The target is the sulfur carrier subunit of molybdopterin synthase from Phycisphaerae. The site spans several strands, their neighboring loops and a short stretch of helix.

Target sequence: MKVDVLLFAQLADAVGARSLSVDMADGATVDDVMTRLAETHEPIRVMRETIAVALDERYVGEGTRVRDGCTLALIPPVSGG

Starting binder, an antibody Fv: VH: EVQLVESGGGLVQPGGSLRLSCAASGYTGSNDYMNWVRQAPGKGLEWVGDIYPALGITNYNQNFKDRFTISRDKSKNTAYLQMNSLRAEDTAVYYCARMTATIINDEYPTYWGQGTLVTVSS VL: DIQMTQSPSSLSASVGDRVTITCRASESVSDESRNHLNWFQQKPGKAPKLLIYSASSLQSGVPSRFSGSGSGTDFTLTISSLQPEDFATYYCHQYYKTEVAFGQGTKVEIK

Computed backbone of the complex, before any changes:
């Protein structure tokens, strides 16, 4: 399944992208997605503990399952917005 | 049916200001970017900036960020483009569009308004 | 700032011709899963219309004579058999980088 990921603020700037997408196995969790992204995106790995994750506009924990075509928003600590 | 309607265009003198509105009707969701895109007469499309309405976070084409401000009113499902210090080269049709956030089950929902003309002339 | 360059800037072709338009990005617009590139069609006096998303996926309601290909920095829009209603300007569009960008456009005229 494909999971779309939106990046914001200093996280988007550090990654150099406003959006990413990843292929995940059925039954994958938010934690699995974040692990995959951290393997290929150092800013995500470095900021991992401070990033809040929203699934379809609701904040969720790492154990939450993702669905095909869902959107994760990675929201770094607030700085001016 | 989703519709986007721009308003607020018109004739303005150089150095003037103008606020454009983009009102959405029907269901558009708050998880899509609202974009402002302009097109000068006989020219191509130029992205001005966008806003993610759920979070109020904006992104700008660097050429405009010192003069243009994007905002929204979630309660009215409306986005705004405040344009200051207008110049003749800002003359264009200004579109609002919902695009580029989410691809869902072989669909990419995109919606464009009809555009509103801004003319900057003495 | 990412630069999006289309080629050609304009072309004339006959009904039934195969038309190919290219788009080159100055930086990759692809990740491991998607090509973050769209193709739009715009007819005079109208708002743009989406044809192709994710470089190669055909939008619902778009005729199958339209197709897209490519990845990374190099992308192609193909019209397999040009029809009179395909007279328009075509734009590539990337939404991967923090600044969104369009190509300069390719005007397709029918001879």

All structures and binding changes here come from computer prediction, not from laboratory measurement. Binder residues carry H: or L: for the heavy or light chain and are numbered sequentially along each; unprefixed residues belong to the target. Each mutant is made from, and compared with, the best design so far, called the incumbent.

L:Asp31 hydrogen-bonds to the Ser21 backbone, L:Glu32 forms a salt bridge with Arg36, and L:Tyr95 grazes Arg18 and Ser19. What consequence does L:p.Asp31Ser/L:p.Glu32Phe/L:p.Tyr95Leu have for binding?

Predicted binding becomes weaker. The mutant cannot be placed reliably, so lost polar contacts in CDR-L1 are only a possible cause.

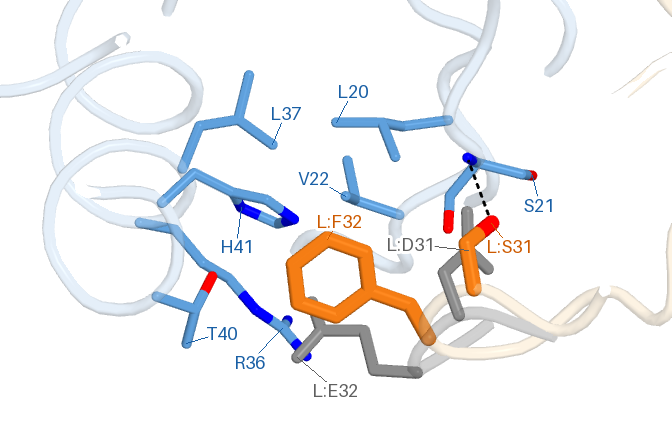
L:p.Glu32Phe/L:p.Asp31Ser near Ser21, Arg36 and His41, with old side chains gray, new ones orange and target residues blue. These views use one predicted model apiece and draw its polar contacts as dashes; the text counts only contacts that most of the models share.

H:Ser30 brushes Glu57, H:Tyr52 rests against Leu6 and Phe8, and H:Thr102 hydrogen-bonds to Thr71. Would one anticipate H:p.Ser30Asp/H:p.Tyr52Met/H:p.Thr102Ser binding less well than the incumbent?

No, comparable binding is predicted, and the starting design stays. H:Met52 keeps only Phe8, H:Ser102 meets Asp4, and H:Asp30 bonds through its backbone to Glu57 while bringing like charges together. Gains and losses may cancel.

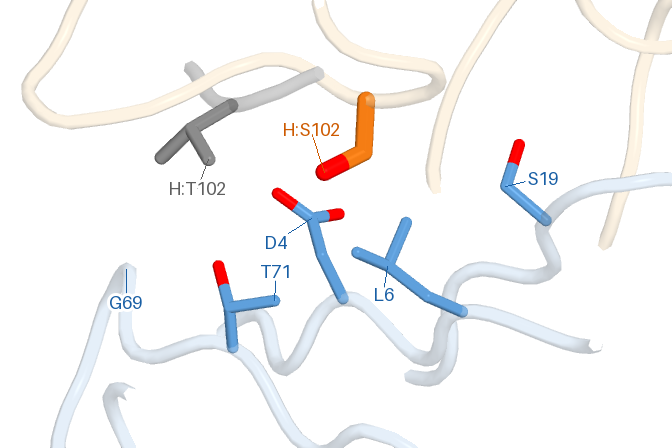
H:p.Thr102Ser beside Asp4, Leu6 and Thr71.

H:Leu55 lies against Phe8 and Ile75, while L:Asp31 holds Ser21. Is H:p.Leu55Arg/L:p.Asp31Tyr tolerated without loss of affinity?

No, predicted affinity falls sharply, and no dependable complex emerges. A charge on a hydrophobic patch is a plausible cause, though the bulky tyrosine may contribute.

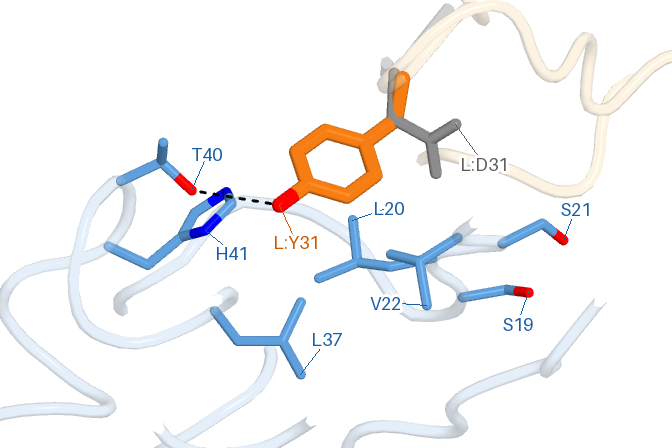
L:p.Asp31Tyr near Leu20, Ser21 and His41.

L:Tyr96 covers Ala17 and Leu20 and pairs backbone to backbone with Arg18; L:Asp31 still holds Ser21. What would you expect L:p.Asp31Asn/L:p.Tyr96Leu to do to binding?

It is predicted to strengthen it, and this mutant becomes the incumbent. L:Leu96 keeps Ala17 and the backbone bond, while L:Asn31 only skims the target. Elsewhere, L:Glu32 trades Arg36 for His41, H:Asn31 bonds to Thr71, and H:Tyr33 meets Arg18. Together the swaps may let the loops settle more favorably.

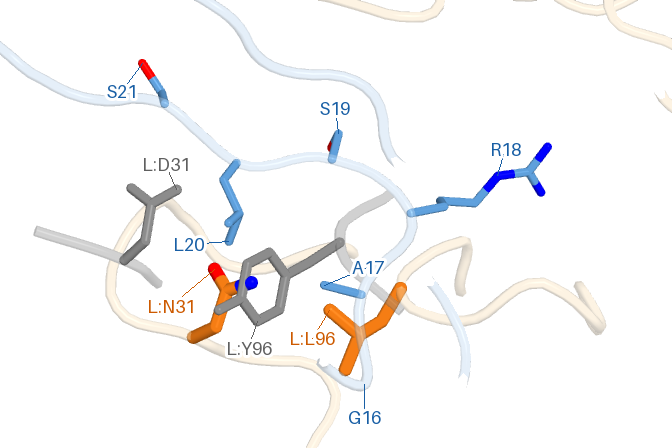
L:p.Tyr96Leu/L:p.Asp31Asn along the stretch from Gly16 to Ser21.

H:Asp50 forms a salt bridge with Arg18, L:Ser33 contacts Leu20 and Ser21, and L:Arg34 pairs with Asp4 and bonds to Ser19. Can you explain what H:p.Asp50Gln/L:p.Ser33Thr/L:p.Arg34Ser does to binding?

It impairs predicted binding. H:Gln50 still hydrogen-bonds to Arg18, but both new light-chain residues lose steady contact. Removing the salt bridges probably matters.

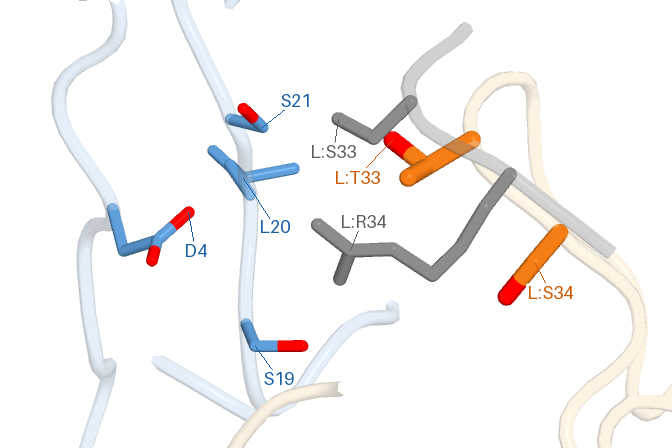
L:p.Arg34Ser/L:p.Ser33Thr with Asp4, Ser19, Leu20 and Ser21.

H:Ala101 touches Leu6, L:Lys97 lies against Gly16, and L:Thr98 hydrogen-bonds to Asp13. What follows for binding from H:p.Ala101Met/L:p.Lys97Arg/L:p.Thr98Ser?

Computed binding becomes weaker. Those contacts all persist, and H:Met101 also reaches Arg18, while H:Ser30 loses a hydrogen bond to Glu57. The contacts do not clearly explain the decline.

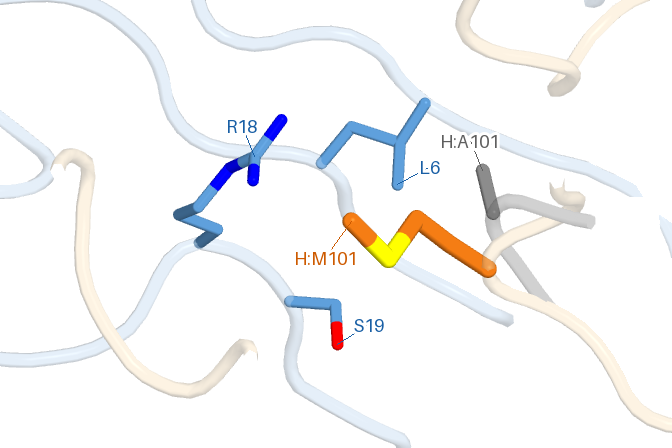
H:p.Ala101Met beside Leu6, Arg18 and Ser19.

H:Leu55 sits on Phe8 and Ile75, H:Ala101 on Leu6, and L:Lys97 on Gly16. Would one anticipate weaker binding from H:p.Leu55Phe/H:p.Ala101Pro/L:p.Lys97Arg?

No, better binding is predicted, and all three swaps are carried forward. H:Phe55 keeps leucine's partners and adds Ala54, Glu57, Tyr59 and Ala73. The backbones of H:Pro101 and L:Arg97 bond to Ser19 and Arg18, respectively. The ring may cover the hydrophobic patch more fully, and proline may steady CDR-H3, but their contributions cannot be separated.

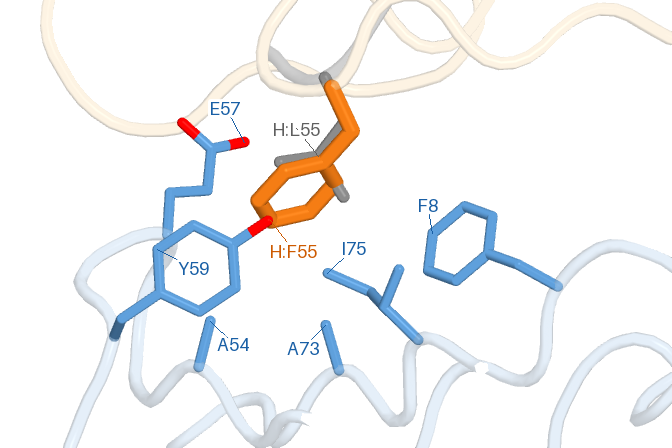
H:p.Leu55Phe among Phe8, Ala54, Tyr59 and Ile75.

H:Ser30 grazes Glu57, H:Thr102 leans on Asp4, and L:Glu32 hydrogen-bonds to His41. Can the incumbent take H:p.Ser30Lys/H:p.Thr102Ser/L:p.Glu32Lys without losing affinity?

No, modelled affinity drops. H:Lys30 forms no salt bridge with Glu57, and H:Ser102 and L:Lys32 disengage. Since H:Ser102 appeared earlier in a neutral mutant, the charge reversal at L:32 is a reasonable suspect.

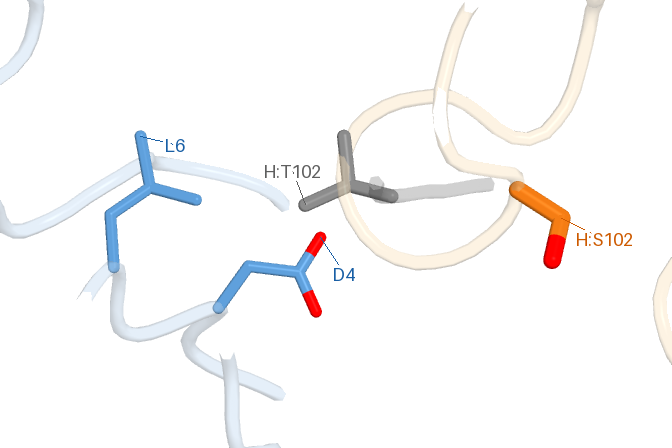
H:p.Thr102Ser with Asp4 and Leu6.

H:Tyr33 presses against Arg18, which L:Val100 only brushes, and L:Arg34 engages Asp4 and Ser19. What, if anything, would you expect H:p.Tyr33His/L:p.Arg34Phe/L:p.Val100Gln to do to binding?

It is expected to weaken it. H:His33 hydrogen-bonds to Arg18, L:Gln100 stays peripheral, and L:Phe34 lies along Ser19 to Ser21. These contacts apparently cannot replace the Asp4 salt bridge and H:Tyr52's lost hold on Leu6 and Glu57.

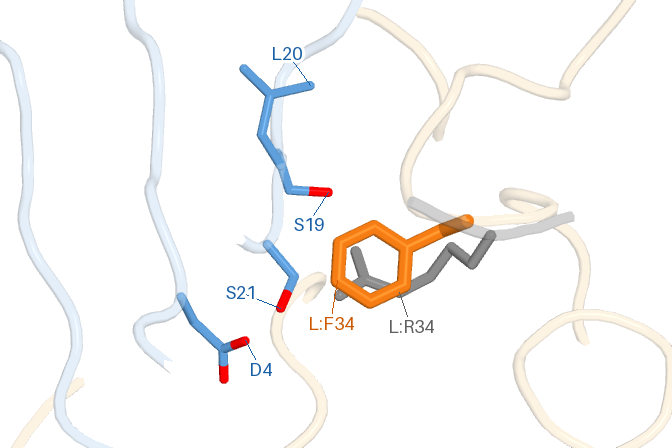
L:p.Arg34Phe near Asp4, Ser19, Leu20 and Ser21.

L:Thr98 bonds to Asp13 and, through its backbone, to Arg18, which L:Val100 skims. How does L:p.Thr98Asp/L:p.Val100Trp affect binding?

It greatly impairs predicted binding, leaving no trustworthy arrangement. Aspartate may repel Asp13, and tryptophan may crowd Arg18.

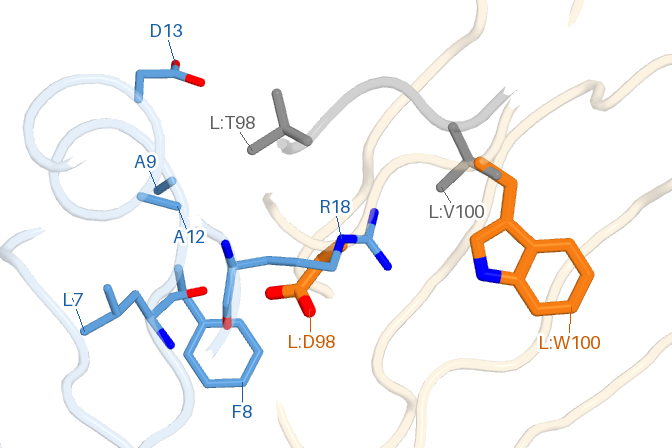
L:p.Thr98Asp/L:p.Val100Trp laid onto the earlier design's pose, near Ala12, Asp13 and Arg18.

L:Glu32 bonds to His41, and L:Tyr95 lightly touches Arg18. What consequence does L:p.Glu32Ser/L:p.Tyr95Asp have?

Predicted binding becomes weaker. L:Ser32 loses contact, L:Asp95 gains no salt bridge, and CDR-H3 releases Leu6 and Asp4. The missing His41 bond may matter, or the tyrosine may support neighboring loops.

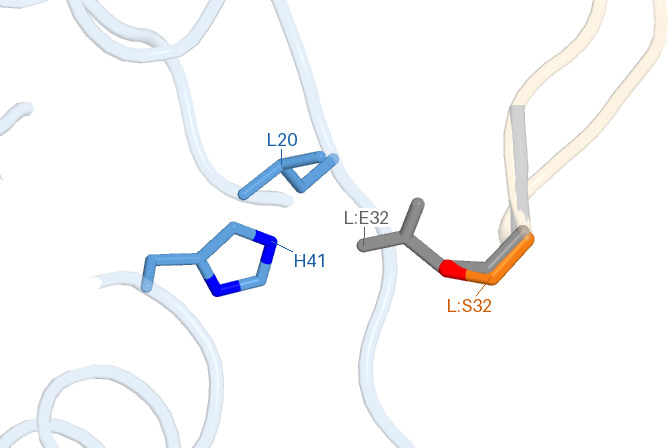
L:p.Glu32Ser with Leu20 and His41.

H:Tyr33 flanks Arg18, while L:Thr98 bonds to Asp13 and Arg18. Should H:p.Tyr33Gln/L:p.Thr98Asp bind less well than the incumbent?

Yes, far weaker binding is predicted, with no reliable placement. Both mutants carrying L:Asp98 fare very poorly, consistent with repulsion from Asp13, although neither isolates that swap.

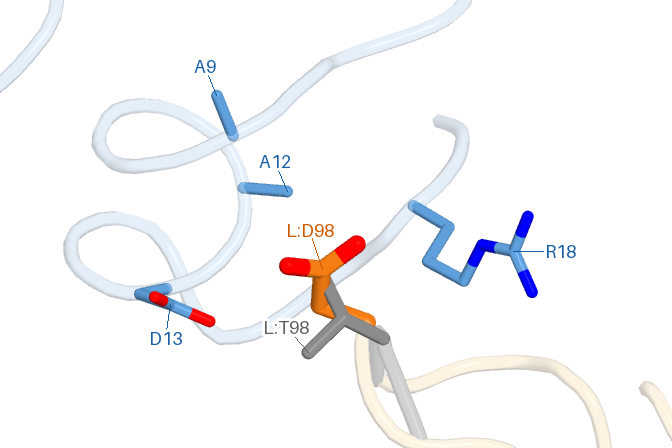
L:p.Thr98Asp among Ala9, Ala12, Asp13 and Arg18.

H:Gly29 just reaches Glu57, and H:Tyr33 rests on Arg18. Is H:p.Gly29Thr/H:p.Tyr33Gly tolerated?

No, much of the predicted affinity is lost, and the complex is uncertain. Removing the ring probably leaves Arg18 less supported, though moving a glycine could also reshape CDR-H1.

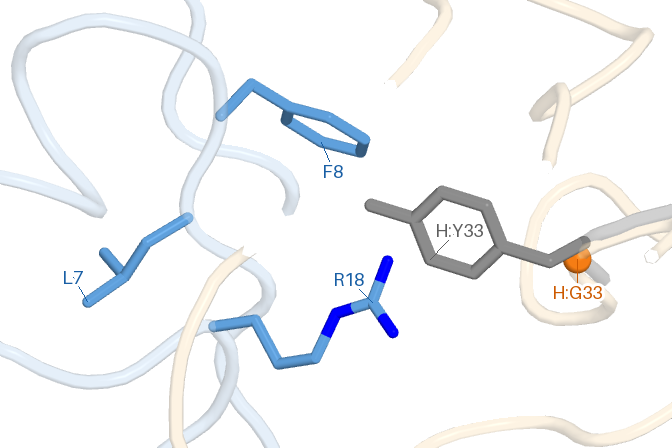
H:p.Tyr33Gly beside Leu7, Phe8 and Arg18.

H:Asn59 grazes Arg18, while L:Leu96 touches Ala17 and pairs with the Arg18 backbone. What would you expect of H:p.Asn59Ile/L:p.Leu96Arg?

Binding is predicted to weaken severely. No credible complex shows why, but arginine may suit a nonpolar contact next to positively charged Arg18 poorly.

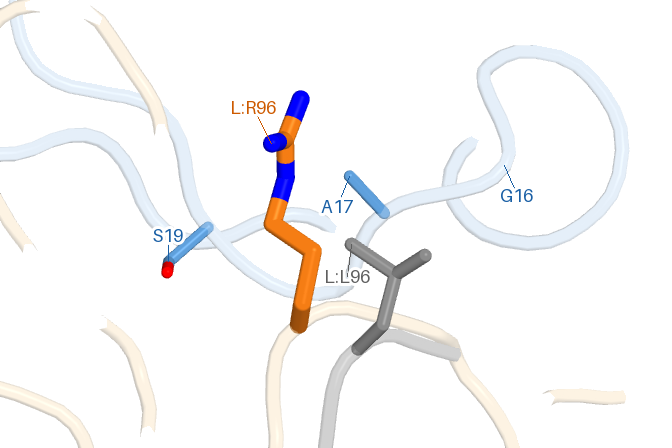
L:p.Leu96Arg with Gly16, Ala17 and Ser19.

H:Ile57 contacts Phe8, L:Arg34 holds Asp4 and Ser19, and L:Val100 brushes Arg18. What does H:p.Ile57Trp/L:p.Arg34Leu/L:p.Val100Trp do to binding?

It strongly impairs computed binding, and the binder's position is unresolved. Leucine cannot keep the salt bridge, and either tryptophan may be too large.

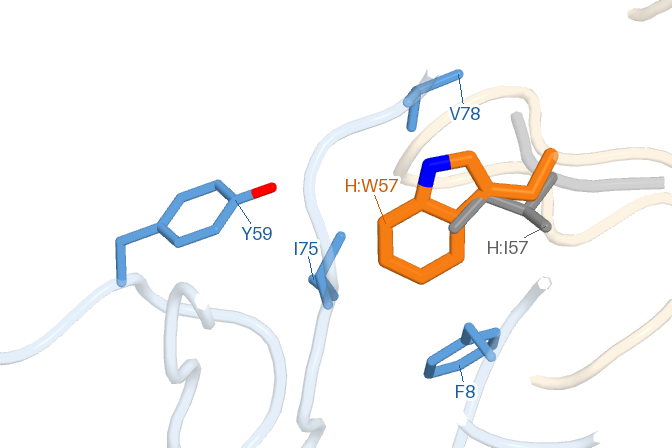
H:p.Ile57Trp laid onto the earlier design's pose, near Phe8, Tyr59, Ile75 and Val78.

Neither H:Pro53 in CDR-H2 nor H:Pro109 in CDR-H3 touches the target steadily. What consequence does H:p.Pro53Val/H:p.Pro109Phe have for binding?

Predicted binding becomes stronger, making this the incumbent. Neither new residue makes steady contact, so the effect is presumably indirect, perhaps through loop shape. H:Ile57 gains Ile75, H:Ser30 bonds to Glu57 and L:Arg97 to the Gly16 backbone, while H:Tyr52 leaves Glu57 and H:Phe55 leaves Phe8.

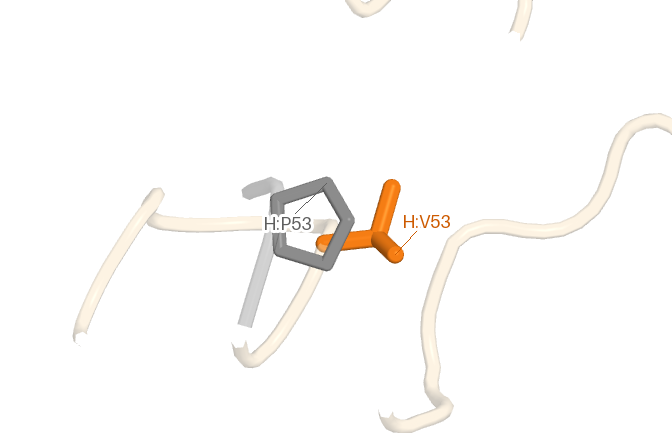
H:p.Pro53Val, with no target residue close enough to be drawn.

This mutant is the overall best, with a confidently modelled interface and far better predicted binding than the start. It carries H:p.Pro53Val/H:p.Leu55Phe/H:p.Ala101Pro/H:p.Pro109Phe and L:p.Asp31Asn/L:p.Tyr96Leu/L:p.Lys97Arg.

Final sequence: VH: EVQLVESGGGLVQPGGSLRLSCAASGYTGSNDYMNWVRQAPGKGLEWVGDIYVAFGITNYNQNFKDRFTISRDKSKNTAYLQMNSLRAEDTAVYYCARMTPTIINDEYFTYWGQGTLVTVSS VL: DIQMTQSPSSLSASVGDRVTITCRASESVSNESRNHLNWFQQKPGKAPKLLIYSASSLQSGVPSRFSGSGSGTDFTLTISSLQPEDFATYYCHQYLRTEVAFGQGTKVEIK

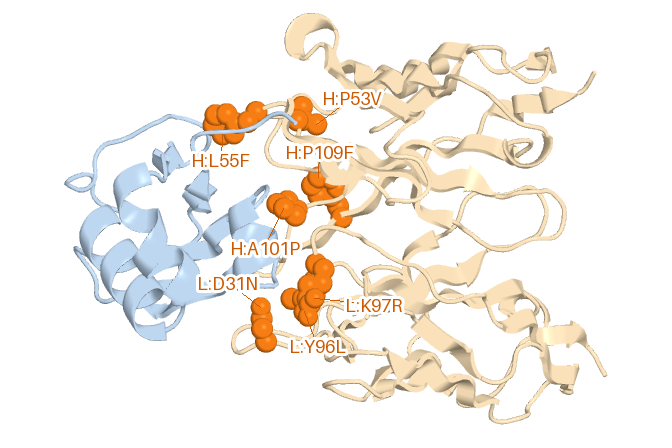
The whole final complex, with the target pale blue, the binder pale orange and side chains that differ from the start as orange spheres.

Against this target, the predictions favor hydrophobic cover for Leu6, Phe8, Tyr59 and Ile75, supplied by aromatic H:Tyr52 and H:Phe55 and aliphatic H:Ile57 and H:Pro101. They also favor surrounding Arg18 with an acid at H:50, a tyrosine at H:33 and backbone bonds from CDR-L3, where nonpolar L:Leu96 meets Ala17. The preferred polar partners are L:Arg34 for Asp4, L:Glu32 for His41 and the hydroxyl of L:Thr98 for Asp13. Loop positions outside the interface, such as H:53 and H:109, are also worth varying.

Because the swaps always come in groups, the warnings are inferences. The predictions disfavor giving up the salt bridges to Asp4 and Arg18, replacing H:Tyr33 or L:Glu32, and introducing arginine at H:55 or L:96, aspartate at L:98 or tryptophan at L:100.